Client: My target is competence protein J (ComJ) from Gammaproteobacteria: MQSDYNFDLLISHQQIRLENREFRDSYCEWGKENLSQGCIIHDGFVVFDPIVEGSFGANVNIKISDKFHMDHDTLRCISTHFDYSSEQPLIVSSAFEKFNINCDIQSGRYSLFFEIMEKEEVEYQFTLVPSSLGKEKSIYVIDDDFGGIRNKELKLGNQ

The starting design is a 63-residue minibinder: SEDLSLEEAEKIIDEDIETLREEKGMTEEEAEEARNKLLQIFRENDGELALRQIYSAFINMMR

A model of the two together, with the target as the first chain:
């Protein structure tokens, strides 16, 4: 079974986030390795560089699915683990806006896939897939034009 | 661009301060203090990192 949630999010200040923990100042503090790799990964709170400069509205899709299916227009795909708690809201956000994702899914471990896609305009997608056993490495899923190398491991936390 | 010029930084900071005033209802004194904090971040950091640290501080103030 698959659930989809779509938002028109004002992207600004070069970040887009998926949050399932109470906000903390440190979660959004970019270091040089975070800048180079395009993300800051905390458990249940992830911050991605949208790559496109400036302030603009963009379609952002949140999928909850049994399997990951990469969009054929994807320019970048990052995967990481995401421990979801139903006791905390799931929020997609930018500097200016946030939207609650009113999902009814079990608390537990998920694989999160973040995609930047080139449609008529740039669009963003987060896919949560229930994870099997074990901790998954955080990686670029494909080679990309932004410095991503397929299967290269990403550094966790503020770096 | 490797370096963010002072003029560019001031423009970005002034736009962010105006947003904070509108959204958070800052007094003139609070806005002046926030502006000075963002300018200090610019002075203490280099290049692209300076911009990202300014953005991080703005986001923390907006929450």

How does it sit on the target?

Consultant: The structures and effects I describe come from a structural model, so they are plausible predictions that no measurement has verified. The binder mainly uses its third helix. At one end, its Arg52 lies against target Gln14, Trp30 and Leu35 and forms a salt bridge with Asp49. Further along, binder Tyr55, Phe58, Ile59 and Met62 cover a surface including target His13, Ala95 and Phe96. From the first helix, Asp16 hydrogen-bonds to target His13, and Thr19 touches target Phe96.

Client: Could you check whether p.Thr27Ser with p.Arg52Met gives the target a stronger predicted partner?

Consultant: Yes, a far stronger one in the model, and this mutant becomes the running best. Met52 gives up the salt bridge and a hydrogen bond to target Gln14, but still rests against Gln14, Trp30 and Leu35. Binder Leu49, Ser56 and Ile59 gain contacts with target Trp30, Gln15 and His13, respectively. An uncharged side chain may suit this partly hydrophobic patch. Position 27, in a loop, makes no lasting contact, though the two effects cannot be separated.

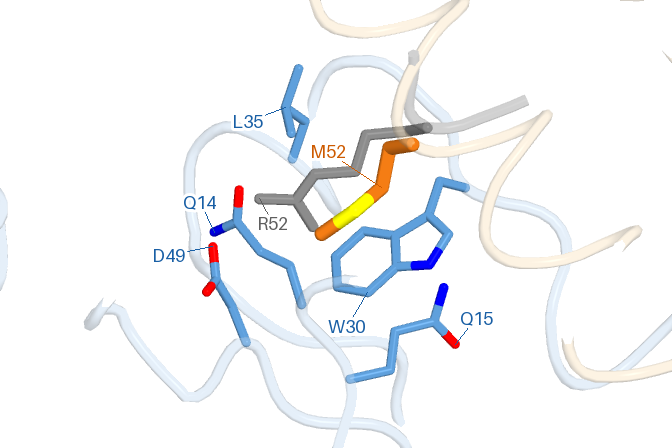
p.Arg52Met near target Gln14, Trp30, Leu35 and Asp49, with the old side chain gray, the new one orange and target residues blue. Only one of the repeated predictions is pictured each time, with dashes for its possible hydrogen bonds; only those that persist from model to model count as bonds in the text.

Client: Does p.Ser56Met make it a weaker binder in the model?

Consultant: Yes, far weaker by prediction. Binder Ser56 hydrogen-bonds to target Gln15, Trp30 and the backbone of Cys28. Methionine still touches Cys28 but makes none of those bonds, suggesting that this spot suits a small side chain with a hydroxyl.

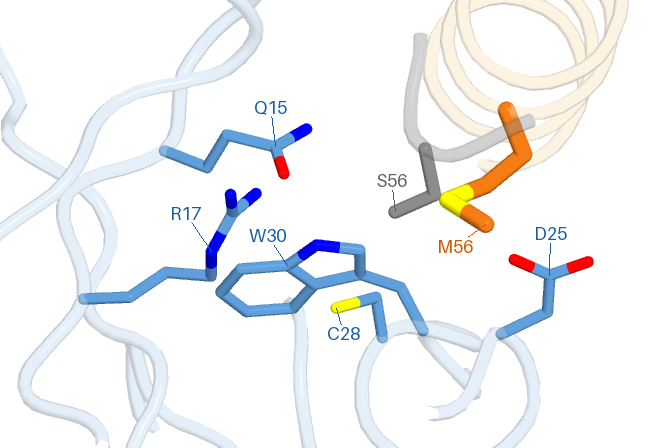
p.Ser56Met beside target Gln15, Cys28 and Trp30.

Client: Does p.Thr19Ile with p.Arg63Val do anything to binding at all?

Consultant: Yes, the pair is predicted to weaken it. Ile19 touches target Phe96 as threonine does. At the binder's tip, Val63 keeps contact with target Phe23 and avoids arginine's proximity to the positive Arg17 and Lys98, but loses the salt bridge to Glu19. Binder Ser56 also loses its bond to target Gln15. Those polar losses may outweigh the relief from repulsion.

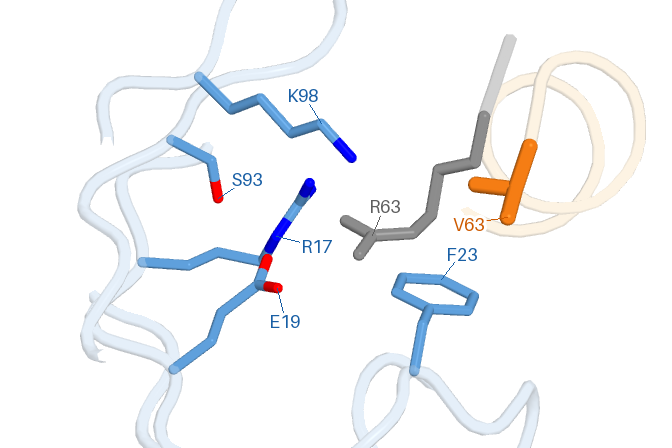
p.Arg63Val among target Arg17, Glu19, Phe23 and Lys98.

Client: If p.Ser56Ala and p.Phe58Ile were adopted, would they be worth keeping?

Consultant: No, predicted binding declines sharply. Ala56 touches target Glu29 but has no hydroxyl to make serine's hydrogen bonds. Ile58 reaches only target Phe96, whereas phenylalanine spans His13 and Phe96. Either loss could account for the decline.

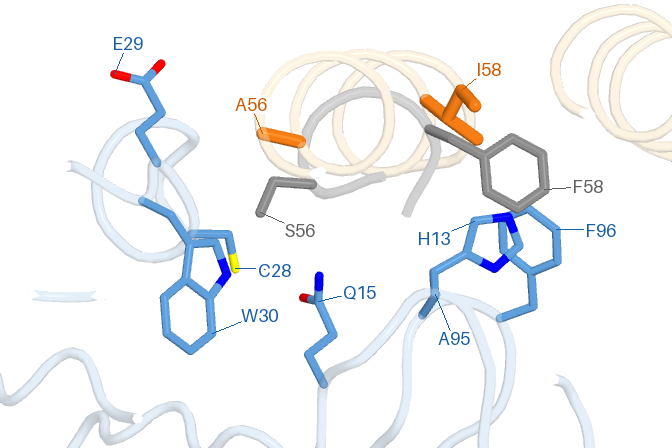
p.Ser56Ala and p.Phe58Ile with target His13, Glu29, Trp30 and Phe96.

Client: Consider p.Met52Leu. Does it raise, lower or preserve binding?

Consultant: It lowers computed binding greatly. Leucine touches the same target residues as methionine, Gln14, Trp30 and Leu35, so the contacts do not explain the result. Its branched shape may fit less well, and hydrophobicity alone seems insufficient here.

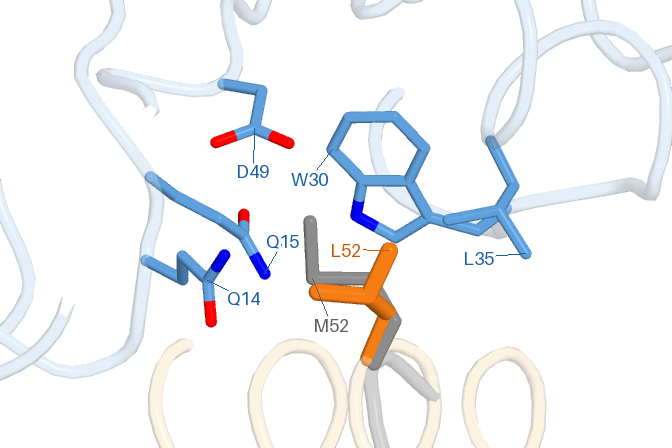
p.Met52Leu near target Gln14, Trp30 and Leu35.

Client: What happens to affinity when p.Leu49Asn and p.Ile59Met are introduced?

Consultant: Predicted affinity falls steeply. In the running best, Leu49 lies against target Trp30 and Gly31, and Ile59 against target His13, Gln15, Arg17 and Ala95. The mutant cannot be placed reliably on the target, so its contacts are unknown. Disturbing both patches together may be too much.

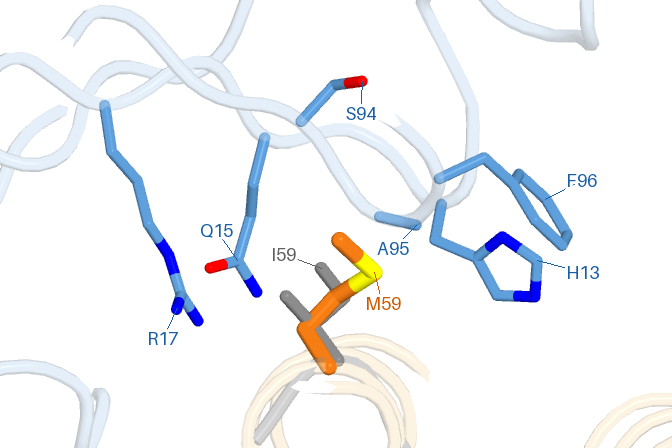
p.Ile59Met, overlaid on the earlier design's pose, near target His13, Gln15, Arg17 and Ala95.

Client: Would p.Glu48Gln with p.Asn60Gln be expected to give the target a stronger partner than the running best?

Consultant: No, a weaker one is predicted. Gln48 rests on target Leu35, which glutamate only grazes, but Gln60 loses asparagine's contact with target Phe23 while staying beside Asp25. Binder Thr19, Ser56 and Ile59 also lose contacts with target Phe96, Gln15 and His13, respectively, although Ile59 gains Phe96. The longer amide at 60 may unsettle its neighbours.

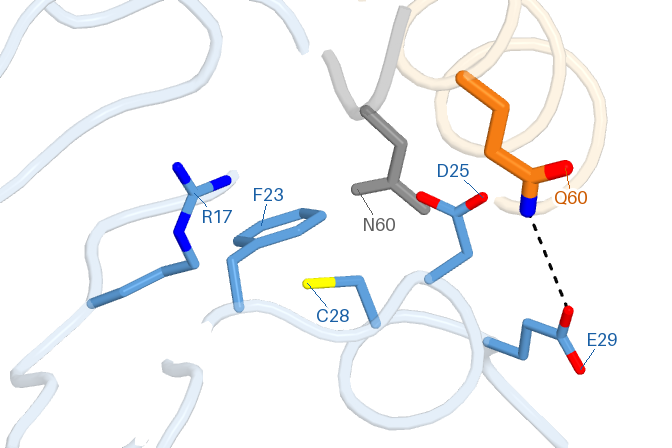
p.Asn60Gln beside target Arg17, Phe23 and Asp25.

Client: Does p.Phe58Tyr weaken the modelled binding?

Consultant: Yes, it is predicted to be much weaker. Tyr58 keeps target His13 but loses Phe96, and the binder shifts, giving up contacts at its Leu49, Ser56 and Ile59. The only addition is a hydroxyl, so there is probably little room or no good polar partner at the ring's tip.

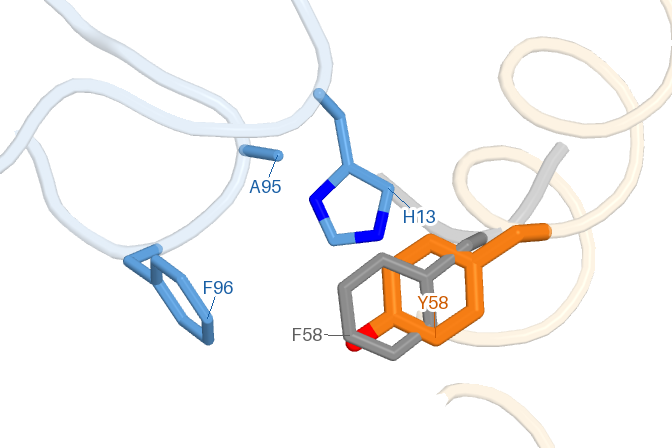
p.Phe58Tyr with target His13, Ala95 and Phe96.

Client: Do p.Lys37Arg and p.Met52His together affect binding at all?

Consultant: Yes, they strengthen predicted binding, and this mutant becomes the running best. Arg37, on the second helix, just brushes target Asp25, where lysine has no lasting contact. His52 stays against target Trp30 and Leu35 but leaves Gln14. Its flat, partly polar ring may suit the tryptophan's surroundings, but the contacts show no clear gain, and neither replacement can take sole credit.

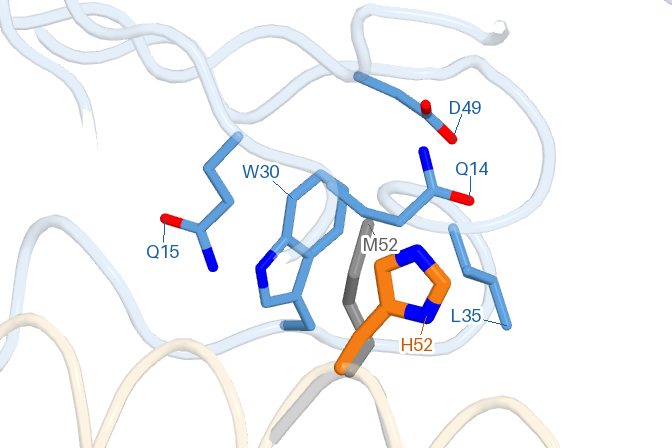
p.Met52His near target Gln14, Trp30, Leu35 and Asp49.

Client: Would p.Tyr55Ser with p.Met62Val be worth keeping for binding purposes?

Consultant: No, binding is expected to decline severely. Binder Tyr55 covers target His13 and Gln14, and Met62 lies on target Phe96. With both shortened, the model finds no dependable placement for the binder. Lost surface coverage is a plausible cause.

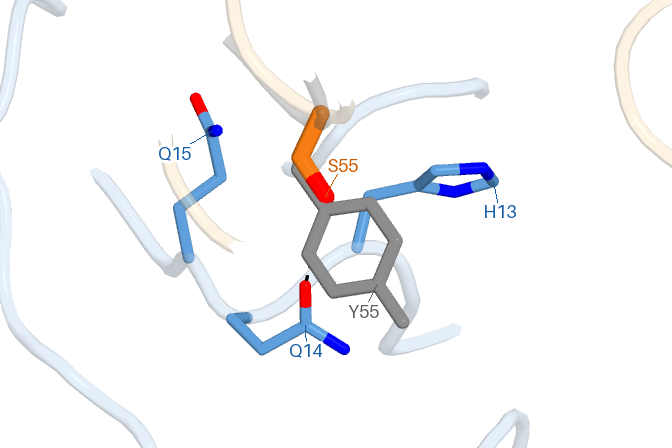
p.Tyr55Ser beside target His13, Gln14 and Gln15.

Client: Consider p.Asn60Tyr with p.Arg63Met. Is binding raised, lowered or preserved?

Consultant: It is greatly lowered in the prediction. In the running best, Asn60 hydrogen-bonds to target Arg17 and touches Phe23 and Asp25, while binder Arg63 pairs with target Glu19. The mutant's position is too uncertain to assign contacts. A bulky ring at 60 may crowd the site, and methionine cannot form a salt bridge.

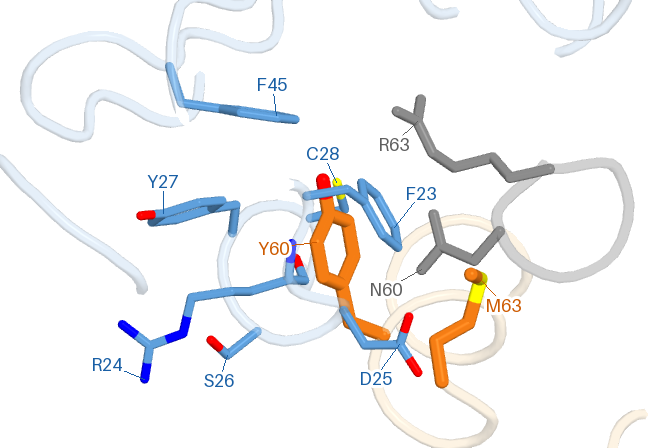
p.Asn60Tyr and p.Arg63Met, overlaid on the earlier design's pose, near target Phe23, Asp25 and Cys28.

Client: What happens to affinity with p.Ile59Leu alone?

Consultant: Computed affinity falls a long way. Leu59 retains target Gln15 and Ala95 but loses His13 and Arg17. Binder Ser56 loses its hydrogen bond to target Trp30, and binder Asn60 its bond to target Arg17. Moving the side chain's branch one carbon outward appears to disturb the neighbouring polar network.

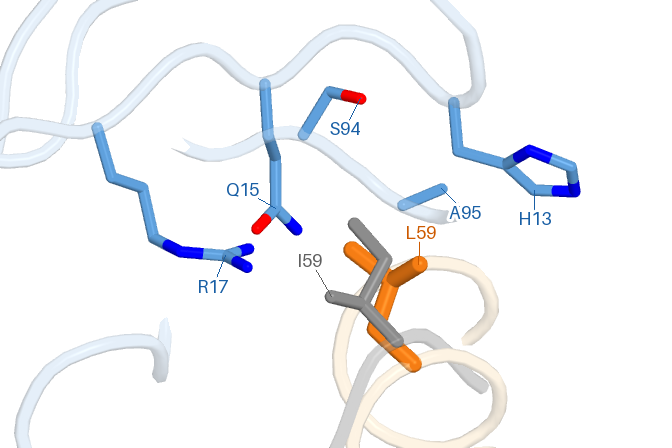
p.Ile59Leu among target His13, Gln15, Arg17 and Ala95.

Client: Could you check whether p.Gln53Asn makes a stronger predicted partner than the running best?

Consultant: Yes, the model favors it, and it is carried forward. Asn53 keeps glutamine's contact with target Trp30 and the hydrogen bond to its backbone, while dropping Glu29. Binder Leu49 now also reaches target Leu35. The shorter amide may let the helix settle more snugly while making the same bond.

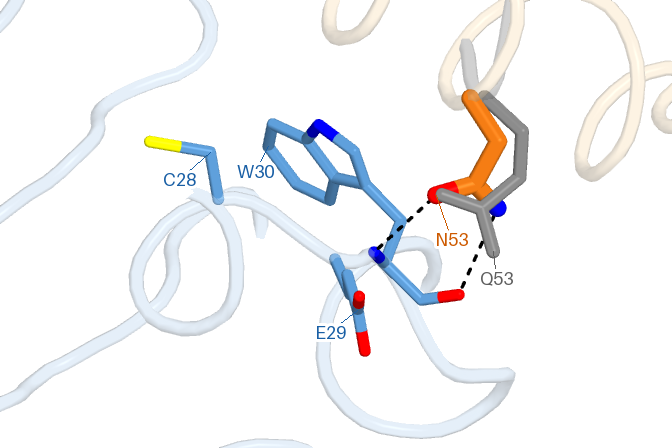
p.Gln53Asn beside target Cys28, Glu29 and Trp30.

Client: Does p.Thr19Val with p.Ile59Gln make the binder weaker in the model?

Consultant: No, predicted binding is about unchanged, and the running best stays. Val19 still touches target Phe96. Gln59 leaves target His13 and Gln15 but keeps Arg17 and Ala95, and hydrogen-bonds to the backbone of Ser94 and Ala95. These bonds may repay the lost hydrophobic contact.

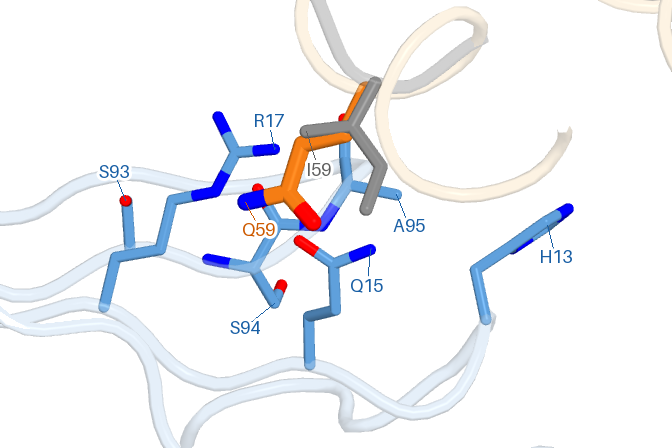
p.Ile59Gln near target Arg17, Ser94 and Ala95.

Client: Does p.Tyr55Glu with p.Ile59Thr do anything to binding?

Consultant: Not really; it is predicted to be roughly neutral and is not retained. Glu55 keeps target His13 but loses Gln14. Thr59, branched like isoleucine, keeps target Gln15, Arg17 and Ala95 but loses His13. Perhaps in compensation, binder Leu51 and His52 take up contact with target Gln14, and His52 hydrogen-bonds to target Asp49.

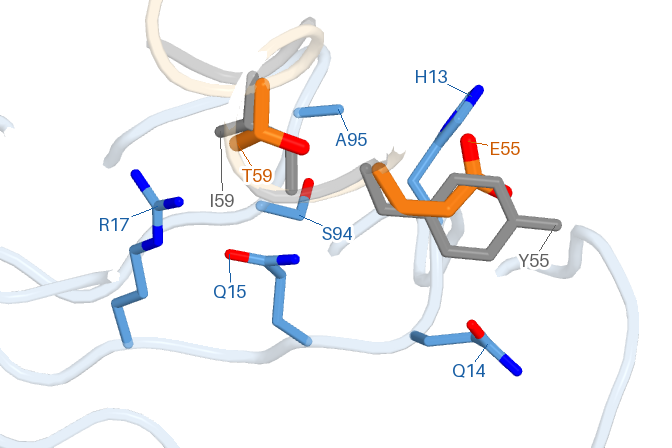
p.Ile59Thr and p.Tyr55Glu with target His13, Gln14, Gln15 and Ala95.

Client: If p.Tyr55Phe were adopted, would it be worth keeping?

Consultant: Not especially; modelled binding barely changes, so tyrosine stays. Phenylalanine covers target His13 and Gln14 just as tyrosine does, suggesting that the hydroxyl matters little here, unlike at binder position 58.

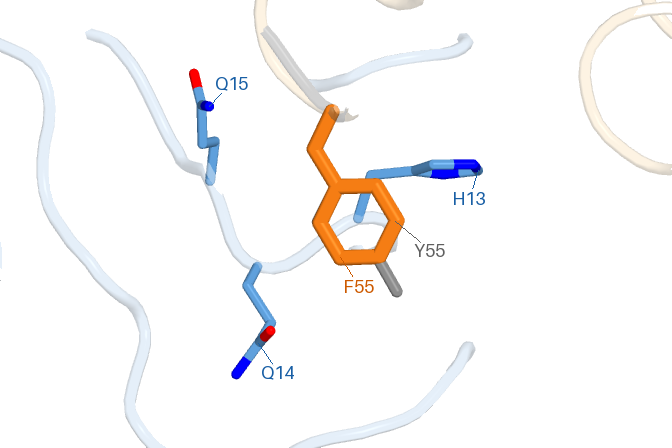
p.Tyr55Phe beside target His13, Gln14 and Gln15.

Client: Consider p.Asn60Glu with p.Met62Val. Does that raise, lower or preserve binding?

Consultant: It lowers predicted binding. Glu60 loses the hydrogen bond to target Arg17 and the contact with Phe23, and puts a negative charge near Asp25. Val62 still touches target Phe96. Repulsion is a likely contributor, though the smaller side chain at 62 may also cost something.

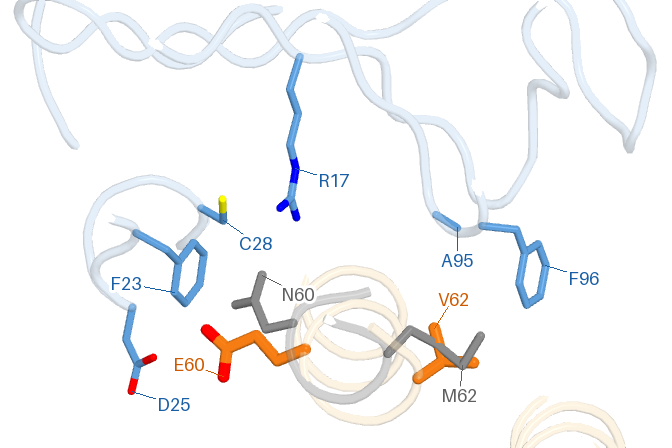
p.Asn60Glu and p.Met62Val near target Arg17, Phe23, Asp25 and Phe96.

Client: Which design comes out best overall?

Consultant: The one carrying p.Thr27Ser, p.Lys37Arg, p.Arg52His and p.Gln53Asn, predicted to bind far better than the start, with a confidently modelled interface: SEDLSLEEAEKIIDEDIETLREEKGMSEEEAEEARNRLLQIFRENDGELALHNIYSAFINMMR

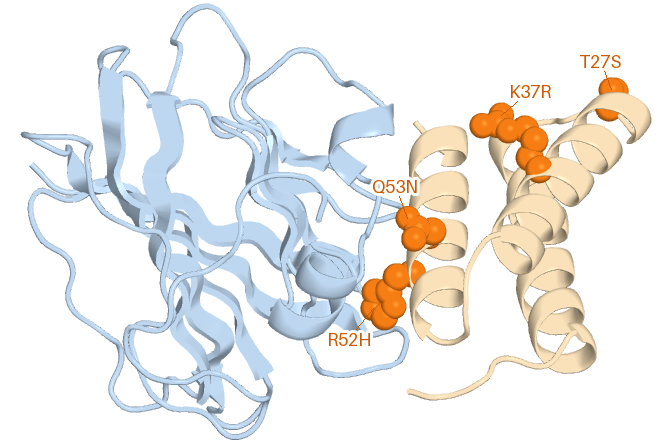
The whole final complex, with the target pale blue, the binder pale orange and side chains that differ from the start as orange spheres.

Client: So what does this target want from a binder?

Consultant: The predictions favor a helix running from target Trp30 and Leu35 to Phe23 and Phe96. Around Trp30, they favor binder Leu49, histidine at 52 with methionine as the next choice, a short amide at 53, and a small, hydrogen-bonding serine at 56. Phenylalanine at 58 bridges target His13 and Phe96. Isoleucine suits 59, with glutamine or threonine tolerated in the pairings tried, and either tyrosine or phenylalanine serves at 55. Binder Asn60, Met62 and Arg63 look worth preserving for target Arg17, Phe96 and Glu19, respectively, though that evidence comes from paired replacements.

The predictions argue against leucine at 52 or 59, methionine at 56 and tyrosine at 58, and less directly against a larger or acidic residue at 60. On this surface, even a chemically conservative replacement can carry a large predicted cost.